# Recognition of a Helicobacter DUF493 protein by an antibody Fv

The surface covered by the antibody ran from an acidic helix, through the loop that followed it, onto neighboring β-strands bearing exposed tyrosine and methionine side chains. It belonged to a DUF493 domain-containing protein from Helicobacter. All structures and binding outcomes described here came from prediction, and none from measurement.

Target: MQHIEGKPDITYPCQWEYRIVGEKQHRIEEIVGDIMQKPYYLEVKNHSSGGRFVSMHLSTMVDSEEERNEIFSKLANHKEIKMVI

Starting Fv: VH: DVQLQESGPSLVKPSQTLSLTCSVTGDSISYYSMSWIRKFPGNRLEYMGYVGGKSKKYYNPSLKSRISITRDTSKNQYYLDLNSVTTEDTATYYCANINFAYWGQGTLVTVSA VL: DIVLTQSPATLSVTPGNSVSLSCRASQSIFTAIHWYQQKSHESPRLLIKYASLLESGIPSRFRGRGRGTRFRLSINSVETEDFGMYFCQQVKNFPQTFGGGTKLEIK

Co-folded model of the target and the binder:
């Protein structure tokens, strides 16, 4: 894997936050609940005008880059999740 | 606002199944994962488990053979079943959301012959 | 399971004085700890999340600190409404175990 300029050095374990965008809050909550294998904190940050999109923040402790990336992939690959940052 | 309320029997006989319901009212679409916690006499708290999305569940290994946590999304209800109870299961039972920001009022269940 | 040990078991204080409560984890949990207040016949009330983040609506006289295995909850200028039980909870791993509690009582 090529080294990517600007990638931060991260010491594990650490608290990590994902920003998740989708159309329905209850679906994001259900999807996160199905994916997570460890304790997490999930809250709404924003709704779009008219409620078309909602942004939610998922916080959890991650023990490694592999775990962090695995959670990201499961969220990002879900068809009802529009974006994960 | 979200409100959680536990309901069920206050007295259960040894060897029976303890069955409780957590009802969610208010902004119910915000809370699809629910945990159960109990407090024993003497103020000791125990995390029992949770139910998440469609079928994702966690049960405390200390209870794993006896506990079942389920939900009915159409009723905004979450259920706790604890099989083969003994007097050691006497406790106040709470439901709480995944963030632990909202807790039900608690329901005392006494296990006695 | 991660064991949380709270001390002291009971803490007597005159209103207006400040106190500090201790919670020690059997292994590193980084900052994955919550603090609760529970008064008689009430449900637990979340005070502090992730060691130091004050929950909305909680008075600023409550302050959490710590990292790793040692954590403290401080209450500056205790008010009469603050008496009751205080619990810590680790939220790093399932099952999210609780400490045995500290009873804060009037001196």
């Amino acid at each position: 894997m090529q080294h990517i300029e600007g990638k931060p050095d991260i010491t594990y374990p650490c608290q990590w936050e994902y920003r998740i965008v989708g159309e329905k809050q209850h679906r994001i909550e259900e999807i996160v609940g199905d994916i997570m294998q460890k304790p997490y904190y999930l809250e709404v940050k924003n709704h779009s005008s008219g409620g078309r999109f909602v942004s939610m923040h998922l916080s959890t402790m991650v023990d490694s880059e592999e775990e962090r990336n695995e959670i990201f992939s499961k969220l990002a690959n879900h068809k009802e999740i529009k974006m994960v940052i | 606002d979200v409100q959680l309320q536990e309901s069920g029997p206050s007295l259960v006989k040894p060897s029976q199944t303890l069955s409780l319901t957590c009802s969610v009212t208010g902004d119910s679409i915000s809370y699809y994962s629910m945990s159960w916690i109990r407090k024993f006499p003497g103020n000791r708290l125990e995390y029992m488990g949770y139910v998440g999305g469609k079928s994702k569940k966690y049960y405390n290994p200390s209870l794993k053979s006896r506990i079942s946590i389920t939900r009915d999304t159409s009723k905004n209800q979450y259920y706790l079943d604890l099989n083969s109870v003994t007097t050691e299961d006497t406790a106040t039972y709470y439901c709480a959301n995944i963030n632990f920001a909202y807790w039900g009022q608690g329901t005392l269940v006494t296990v006695s012959a | 399971d991660i064991v949380l040990t709270q001390s002291p078991a009971t803490l007597s204080v005159t209103p207006g004085n400040s106190v500090s409560l201790s919670c020690r984890a059997s292994q590193s949990i980084f900052t994955a700890i919550h603090w609760y207040q529970q008064k008689s016949h009430e449900s637990p009330r979340l005070l502090i999340k992730y060691a130091s983040l004050l929950e909305s609506g909680i008075p600023s006289r409550f302050r959490g600190r710590g990292r790793g295995t040692r954590f403290r909850l401080s209450i500056n200028s205790v008010e009469t409404e603050d008496f009751g039980m205080y619990f810590c909870q680790q939220v790093k791993n399932f099952p999210q175990t609780f400490g045995g509690g500290t009873k804060l009582e009037i001196k």

Numbering is sequential along each chain. Antibody residues are marked VH or VL, and unmarked residues belong to the target. Initially, VH lay mainly against the helix, while VL covered the strands and the loop around Pro39. Each trial was built on, and compared with, the best design so far, called the reference.

## 1. VL N93T

Predicted affinity after VL N93T was essentially unchanged. Both asparagine and threonine only grazed Pro39 from CDR-L3, suggesting that this peripheral position accepted either small polar side chain. The starting design remained the reference.

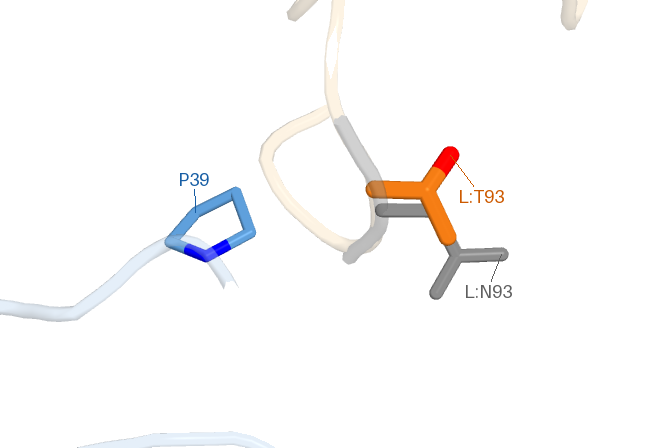
VL N93T beside Pro39, with the old side chain gray, the new one orange and target residues blue. Here and below, any dashes link polar atoms that lie close in one sampled model; the text goes by what most predictions agree on, which may be fewer bonds.

## 2. VH K56S and VL F94S

Taken together, VH K56S and VL F94S appeared in the models to disfavor binding strongly. VH Lys56 had lain against Gly33, Asp34 and Gln37, hydrogen-bonding to the last, while VL Phe94 had covered Gln37, Lys38 and Pro39. With both shortened to serine, no reliable complex emerged. Lost reach was a plausible cause, though neither replacement could be singled out.

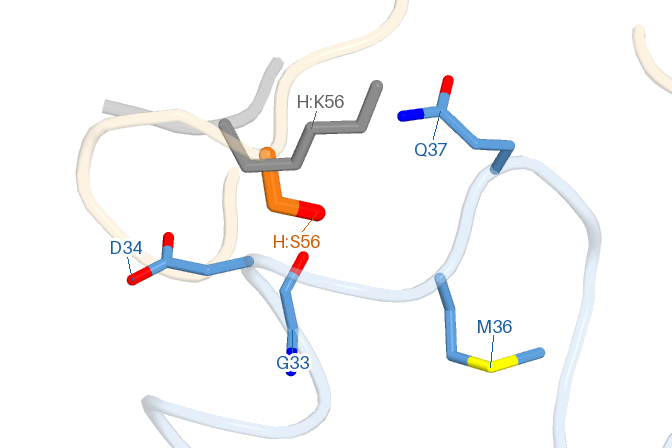
VH K56S, laid onto the reference pose, with Gly33, Asp34, Met36 and Gln37.

## 3. VL F94Y

Swapping in VL F94Y was predicted to make the Fv a stronger binder. The tyrosine kept the packing against Lys38 and Pro39, though not Gln37. Elsewhere, VL Tyr50 gained packing and a backbone hydrogen bond at Ser59, while VH lost polar links to Glu30, Asp34 and Tyr40. The benefit may have come from this resettling, since the added hydroxyl had no evident partner. The variant became the reference.

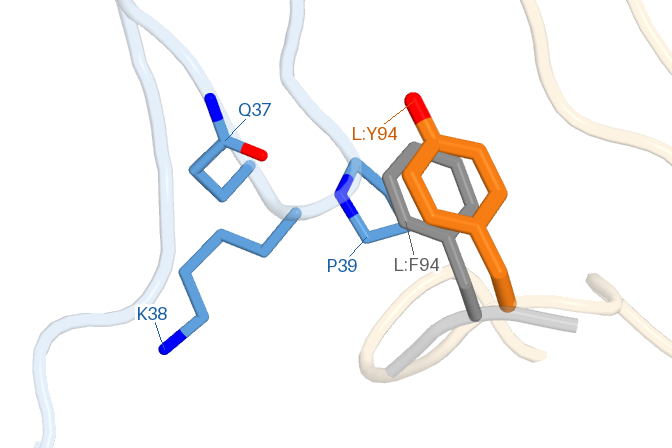
VL F94Y with Gln37, Lys38 and Pro39.

## 4. VH G53L

Calculations indicated that VH G53L disfavored complex formation. The CDR-H2 glycine had scarcely met Glu30 and Asp34, whereas leucine pressed against Glu29 and Glu30. VH Lys54 now touched Glu30 but also approached the like charge of Arg27. That repulsion, or a greasy side chain among carboxylates, may have outweighed the added packing. The reference stood.

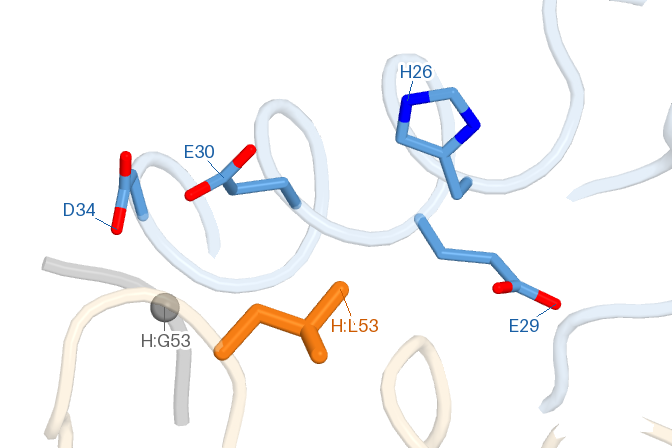
VH G53L with His26, Glu29, Glu30 and Asp34.

## 5. VL T31P and VL E55L

What VL T31P and VL E55L did to predicted binding was strengthen it. In CDR-L1, proline turned a glancing contact with Gln15 and Met61 into close packing, as suits a compact nonpolar ring beside methionine. The leucine gave up the glutamate's hydrogen bond to Tyr41. VL Lys49 also lost its bond to Tyr41, and VL Phe30 left Cys14 and Met61. The credit could not be divided, and both replacements entered the reference.

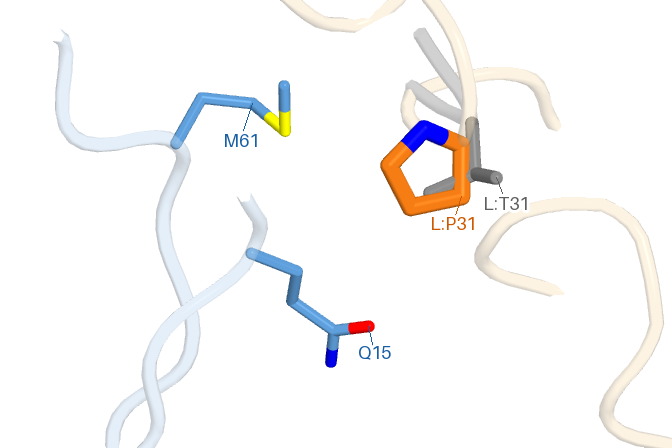
VL T31P with Gln15 and Met61.

## 6. VH N99D

Predicted affinity after VH N99D was sharply reduced. Like asparagine, aspartate in CDR-H3 rested on Tyr41 and hydrogen-bonded to the Leu42 backbone, although VL Tyr50 lost its packing with Tyr41. So small a change in contacts hardly explained the result. A negative charge may have been costly to bury near Glu43. Asparagine was retained.

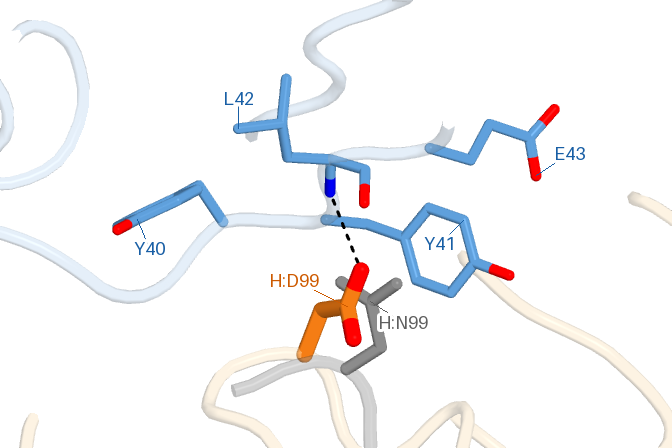
VH N99D with Tyr40, Tyr41, Leu42 and Glu43.

## 7. VL Y94N

Taken on its own, VL Y94N appeared to disfavor modelled binding severely. Tyrosine had covered Lys38 and Pro39, and with asparagine the Fv could not be placed with confidence. Aromatic faces pack well against proline rings and lysine methylenes, a role that a short amide probably could not fill. Tyrosine stayed.

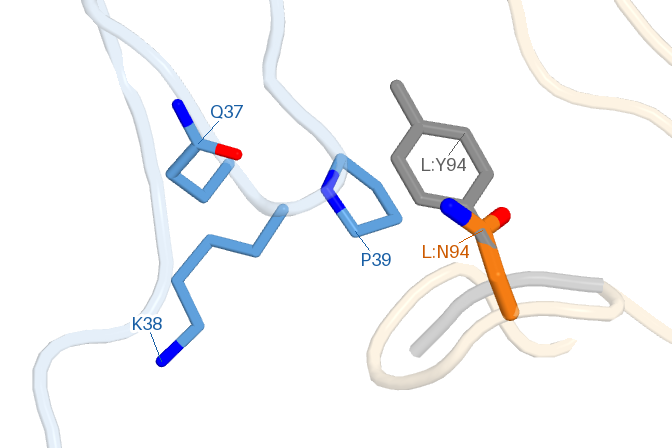
VL Y94N, laid onto the reference pose, with Gln37, Lys38 and Pro39.

## 8. VH Y32T and VH I98L

Swapping in VH Y32T and VH I98L was predicted to leave a weaker binder. The tyrosine had lain along Glu29, Glu30 and Gly33; threonine instead touched His26 and hydrogen-bonded to Glu29. Leucine preserved isoleucine's contact with Tyr40. Meanwhile, VH Lys56 lost a hydrogen bond to the Met36 backbone, and VH Lys54 neared Arg27. These shifts may have offset the new bonding, and the pair was dropped.

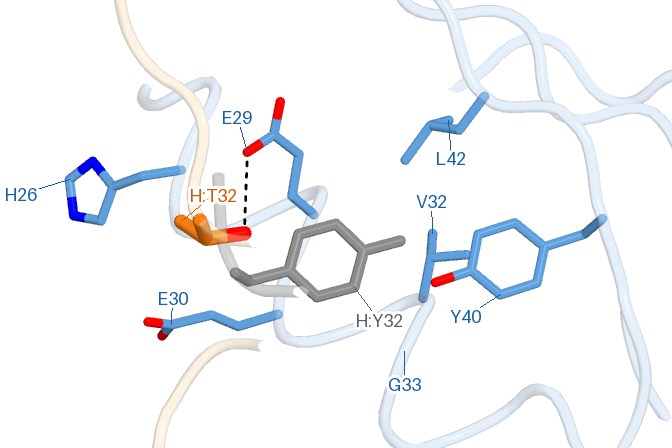
VH Y32T with His26, Glu29, Glu30 and Gly33.

## 9. VL Y50D

Calculations indicated that VL Y50D strongly disfavored complex formation. The CDR-L2 tyrosine had spanned Gln15, Tyr41 and Ser59 and hydrogen-bonded to the Ser59 backbone. Aspartate offered only a bond to Gln15, and packing lapsed between VL Pro31 and Met61 and between VH Tyr32 and Glu30. The new side chain was perhaps too short to reach Ser59. The reference was kept.

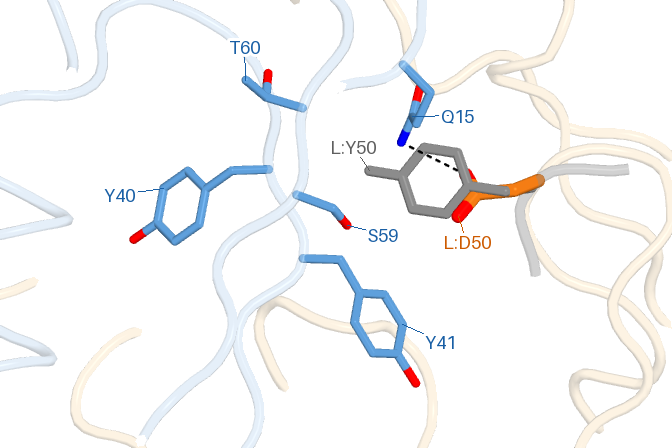
VL Y50D with Gln15, Tyr41 and Ser59.

## 10. VH Y32F

What VH Y32F did to predicted binding was leave it much as it was. Phenylalanine made no persistent contact where tyrosine had touched Glu29, Glu30 and Gly33. Neither the hydroxyl nor that packing therefore seemed essential, at least while a ring remained. The reference did not change.

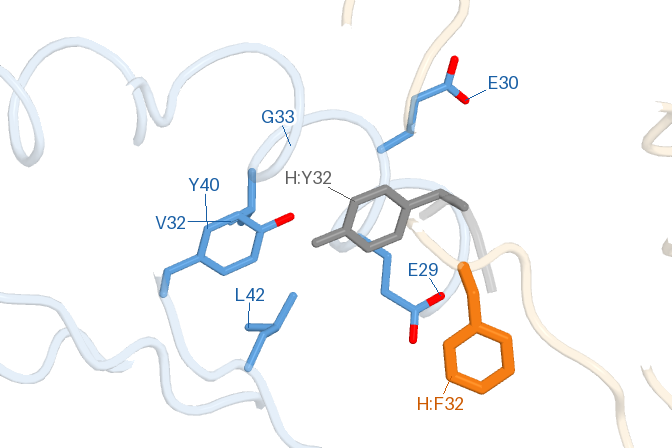
VH Y32F with Glu29, Glu30 and Gly33.

## 11. VH S30R and VH Y32I

Predicted affinity after VH S30R and VH Y32I was greatly reduced. The serine had skimmed Gln25, His26 and Glu29, and arginine merely brushed Glu30, forming no salt bridge. Isoleucine lost the tyrosine's helix contacts, and the binding pose shifted. Either the long cation or the β-branched residue could have unsettled CDR-H1. Neither was kept.

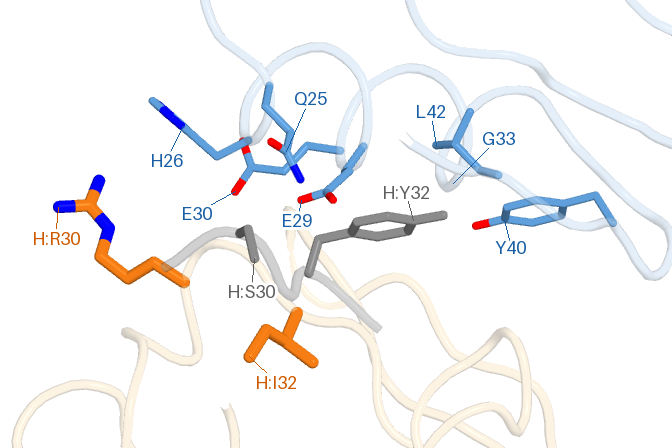
VH S30R and VH Y32I with Gln25, His26, Glu29, Glu30 and Gly33.

## 12. VH S30K and VL P31Y

Taken together, VH S30K and VL P31Y appeared in the models to disfavor binding markedly. Neither new side chain engaged the target consistently, so the proline's packing with Gln15 and Met61 was forfeited. VL Phe30 returned to Met61 and VH Tyr31 met His26, while VH Tyr32 left Glu30. The tyrosine may have fitted the proline's niche poorly, but the lysine could also have been responsible. The reference stood.

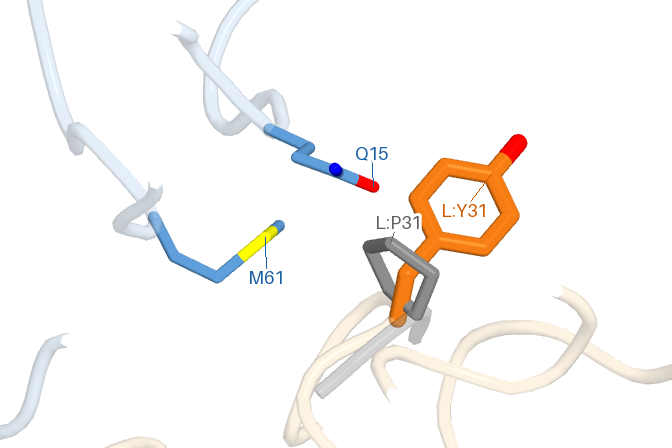
VL P31Y with Gln15 and Met61.

## 13. VL Y50H and VL K92I

Swapping in VL Y50H and VL K92I was predicted to leave a far weaker binder. The pair altered both the tyrosine spanning Gln15, Tyr41 and Ser59 and the lysine resting on Met61, and no dependable binding arrangement was found. Both new side chains were shorter and may have loosened the hold on the strands, but their effects were inseparable. Both were discarded.

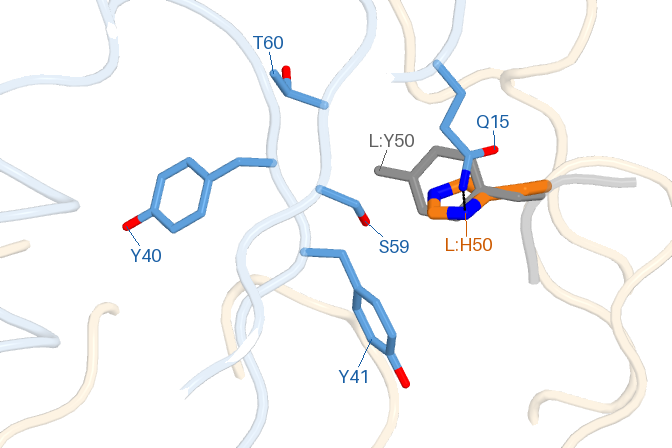
VL Y50H with Gln15, Tyr41 and Ser59.

## 14. VL V91T

Calculations indicated that VL V91T disfavored complex formation. Both similarly shaped side chains made only slight contact with Pro39, but neighboring VL Lys92 came away from Met61. The effect was probably indirect, with a hydroxyl in place of a methyl disturbing CDR-L3. Valine was retained.

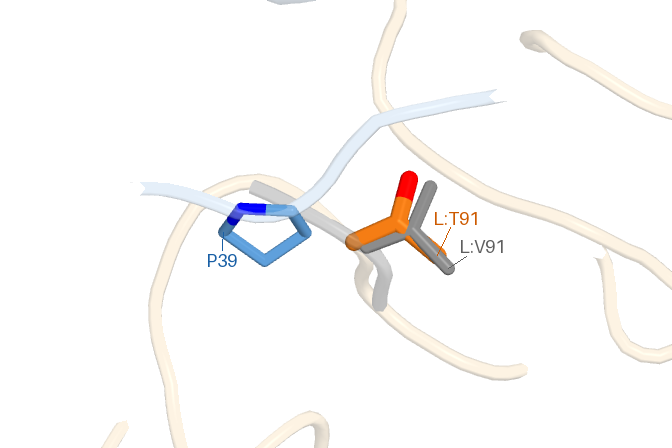
VL V91T with Pro39.

## 15. VL L55W

What VL L55W did to predicted binding was weaken it greatly. Leucine had grazed Tyr41, and the much larger indole only grazed Tyr41 and Glu43. VL Lys49 regained its hydrogen bond to Tyr41, but VL Tyr50 lost its bond to the Ser59 backbone. The bulk may have displaced CDR-L2 without adding useful packing. Leucine stayed.

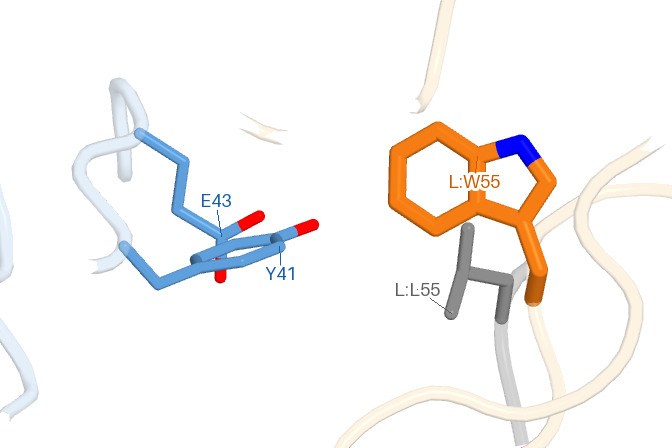
VL L55W with Tyr41 and Glu43.

## 16. VH I29S and VL Y50E

Predicted affinity after VH I29S and VL Y50E was about the same. Serine gave up a marginal contact with His26. Glutamate lost the tyrosine's packing, and VL Pro31 left Met61, but the new side chain hydrogen-bonded to Ser59. One methylene longer than aspartate, it may have preserved a link that mattered, although compensation by VH I29S could not be excluded. The reference was unchanged.

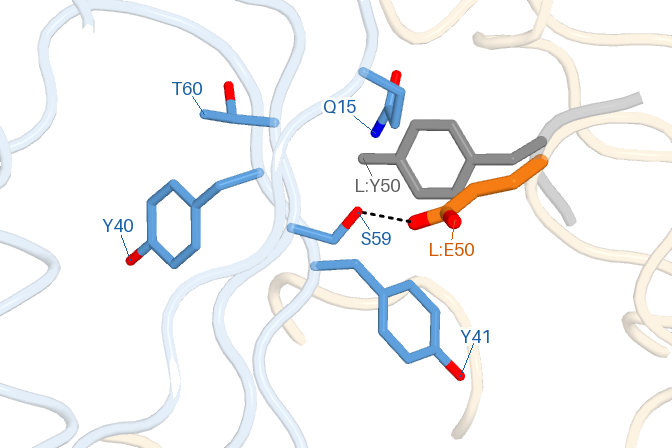
VL Y50E with Gln15, Tyr41 and Ser59.

## 17. VH N99Q and VL Y94F

Taken together, VH N99Q and VL Y94F appeared to disfavor modelled binding heavily. The prediction settled on no trustworthy complex to replace the contacts with Tyr41, Leu42, Lys38 and Pro39. Because VL Phe94 had supported a complex in the starting design, suspicion fell on glutamine, whose extra length could misplace the bond to the Leu42 backbone. It was not tested alone, and neither replacement was kept.

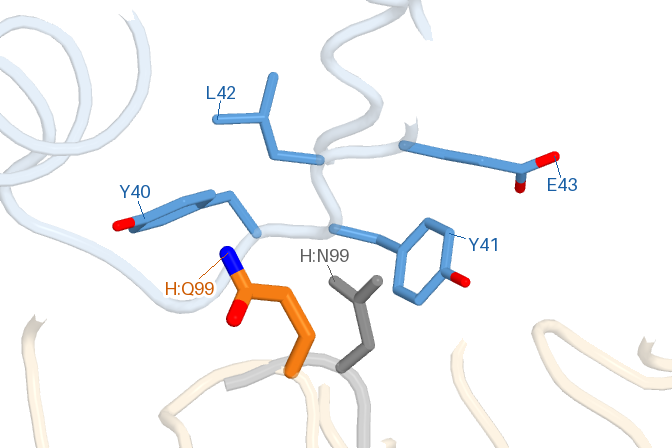
VH N99Q with Tyr40, Tyr41, Leu42 and Glu43.

## 18. VL K92Y

Swapping in VL K92Y was predicted to give a stronger binder. In the reference, lysine had packed only against Met61. Tyrosine covered both Pro13 and Met61 and hydrogen-bonded to Asp63, reaching the same partners that lysine had in the starting design. A rigid ring with a polar tip probably suited this nonpolar patch and its acidic edge. The variant became the reference.

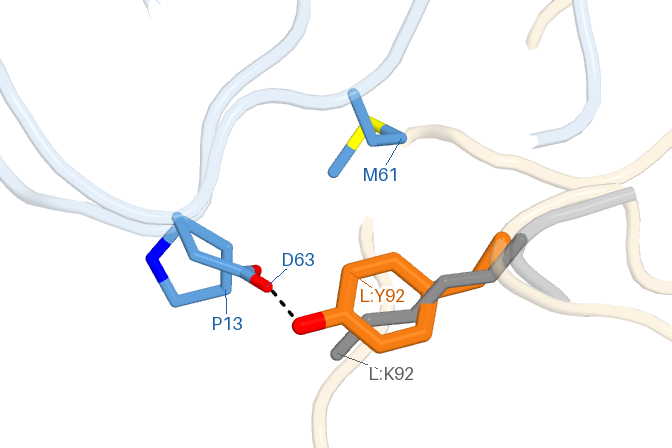
VL K92Y with Pro13, Met61 and Asp63.

## What the target asked of a binder

The best design carried VL T31P, E55L, K92Y and F94Y with an unaltered VH. It was predicted to bind far better than the starting Fv, through a confidently modelled interface.

Final Fv: VH: DVQLQESGPSLVKPSQTLSLTCSVTGDSISYYSMSWIRKFPGNRLEYMGYVGGKSKKYYNPSLKSRISITRDTSKNQYYLDLNSVTTEDTATYYCANINFAYWGQGTLVTVSA VL: DIVLTQSPATLSVTPGNSVSLSCRASQSIFPAIHWYQQKSHESPRLLIKYASLLLSGIPSRFRGRGRGTRFRLSINSVETEDFGMYFCQQVYNYPQTFGGGTKLEIK

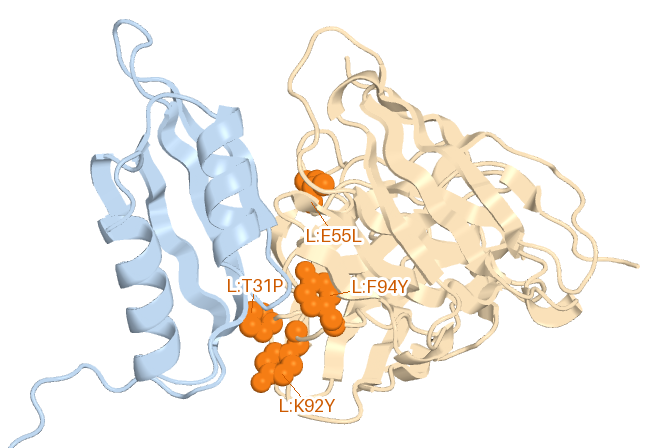
The final complex, with the target pale blue, the Fv pale orange and side chains differing from the start as orange spheres.

On the strands and adjoining loops, the predictions favored rings: VL Tyr94 over Lys38 and Pro39, VL Tyr92 across Pro13, Met61 and Asp63, and compact VL Pro31 against Gln15 and Met61, although the proline was never introduced alone. VL position 50 seemed to need a side chain able to hydrogen-bond to Ser59, as both tyrosine and glutamate did.

At the center, the models preferred neutral VH Asn99 against Tyr41 and the Leu42 backbone, with VH Ile98 on Tyr40 and VL Lys49 paired with Glu43. Along the helix, VH Lys56 bonded to the backbone of Gly33, Asp34 and Met36, and VH position 32 accepted tyrosine or phenylalanine.

The predictions argued against small polar residues at VL 94, aspartate at VH 99 or VL 50, threonine at VL 91, and added bulk at VH 53 or VL 55. Basic residues at VH 30, tested only in pairs, showed no sign of exploiting the acidic helix.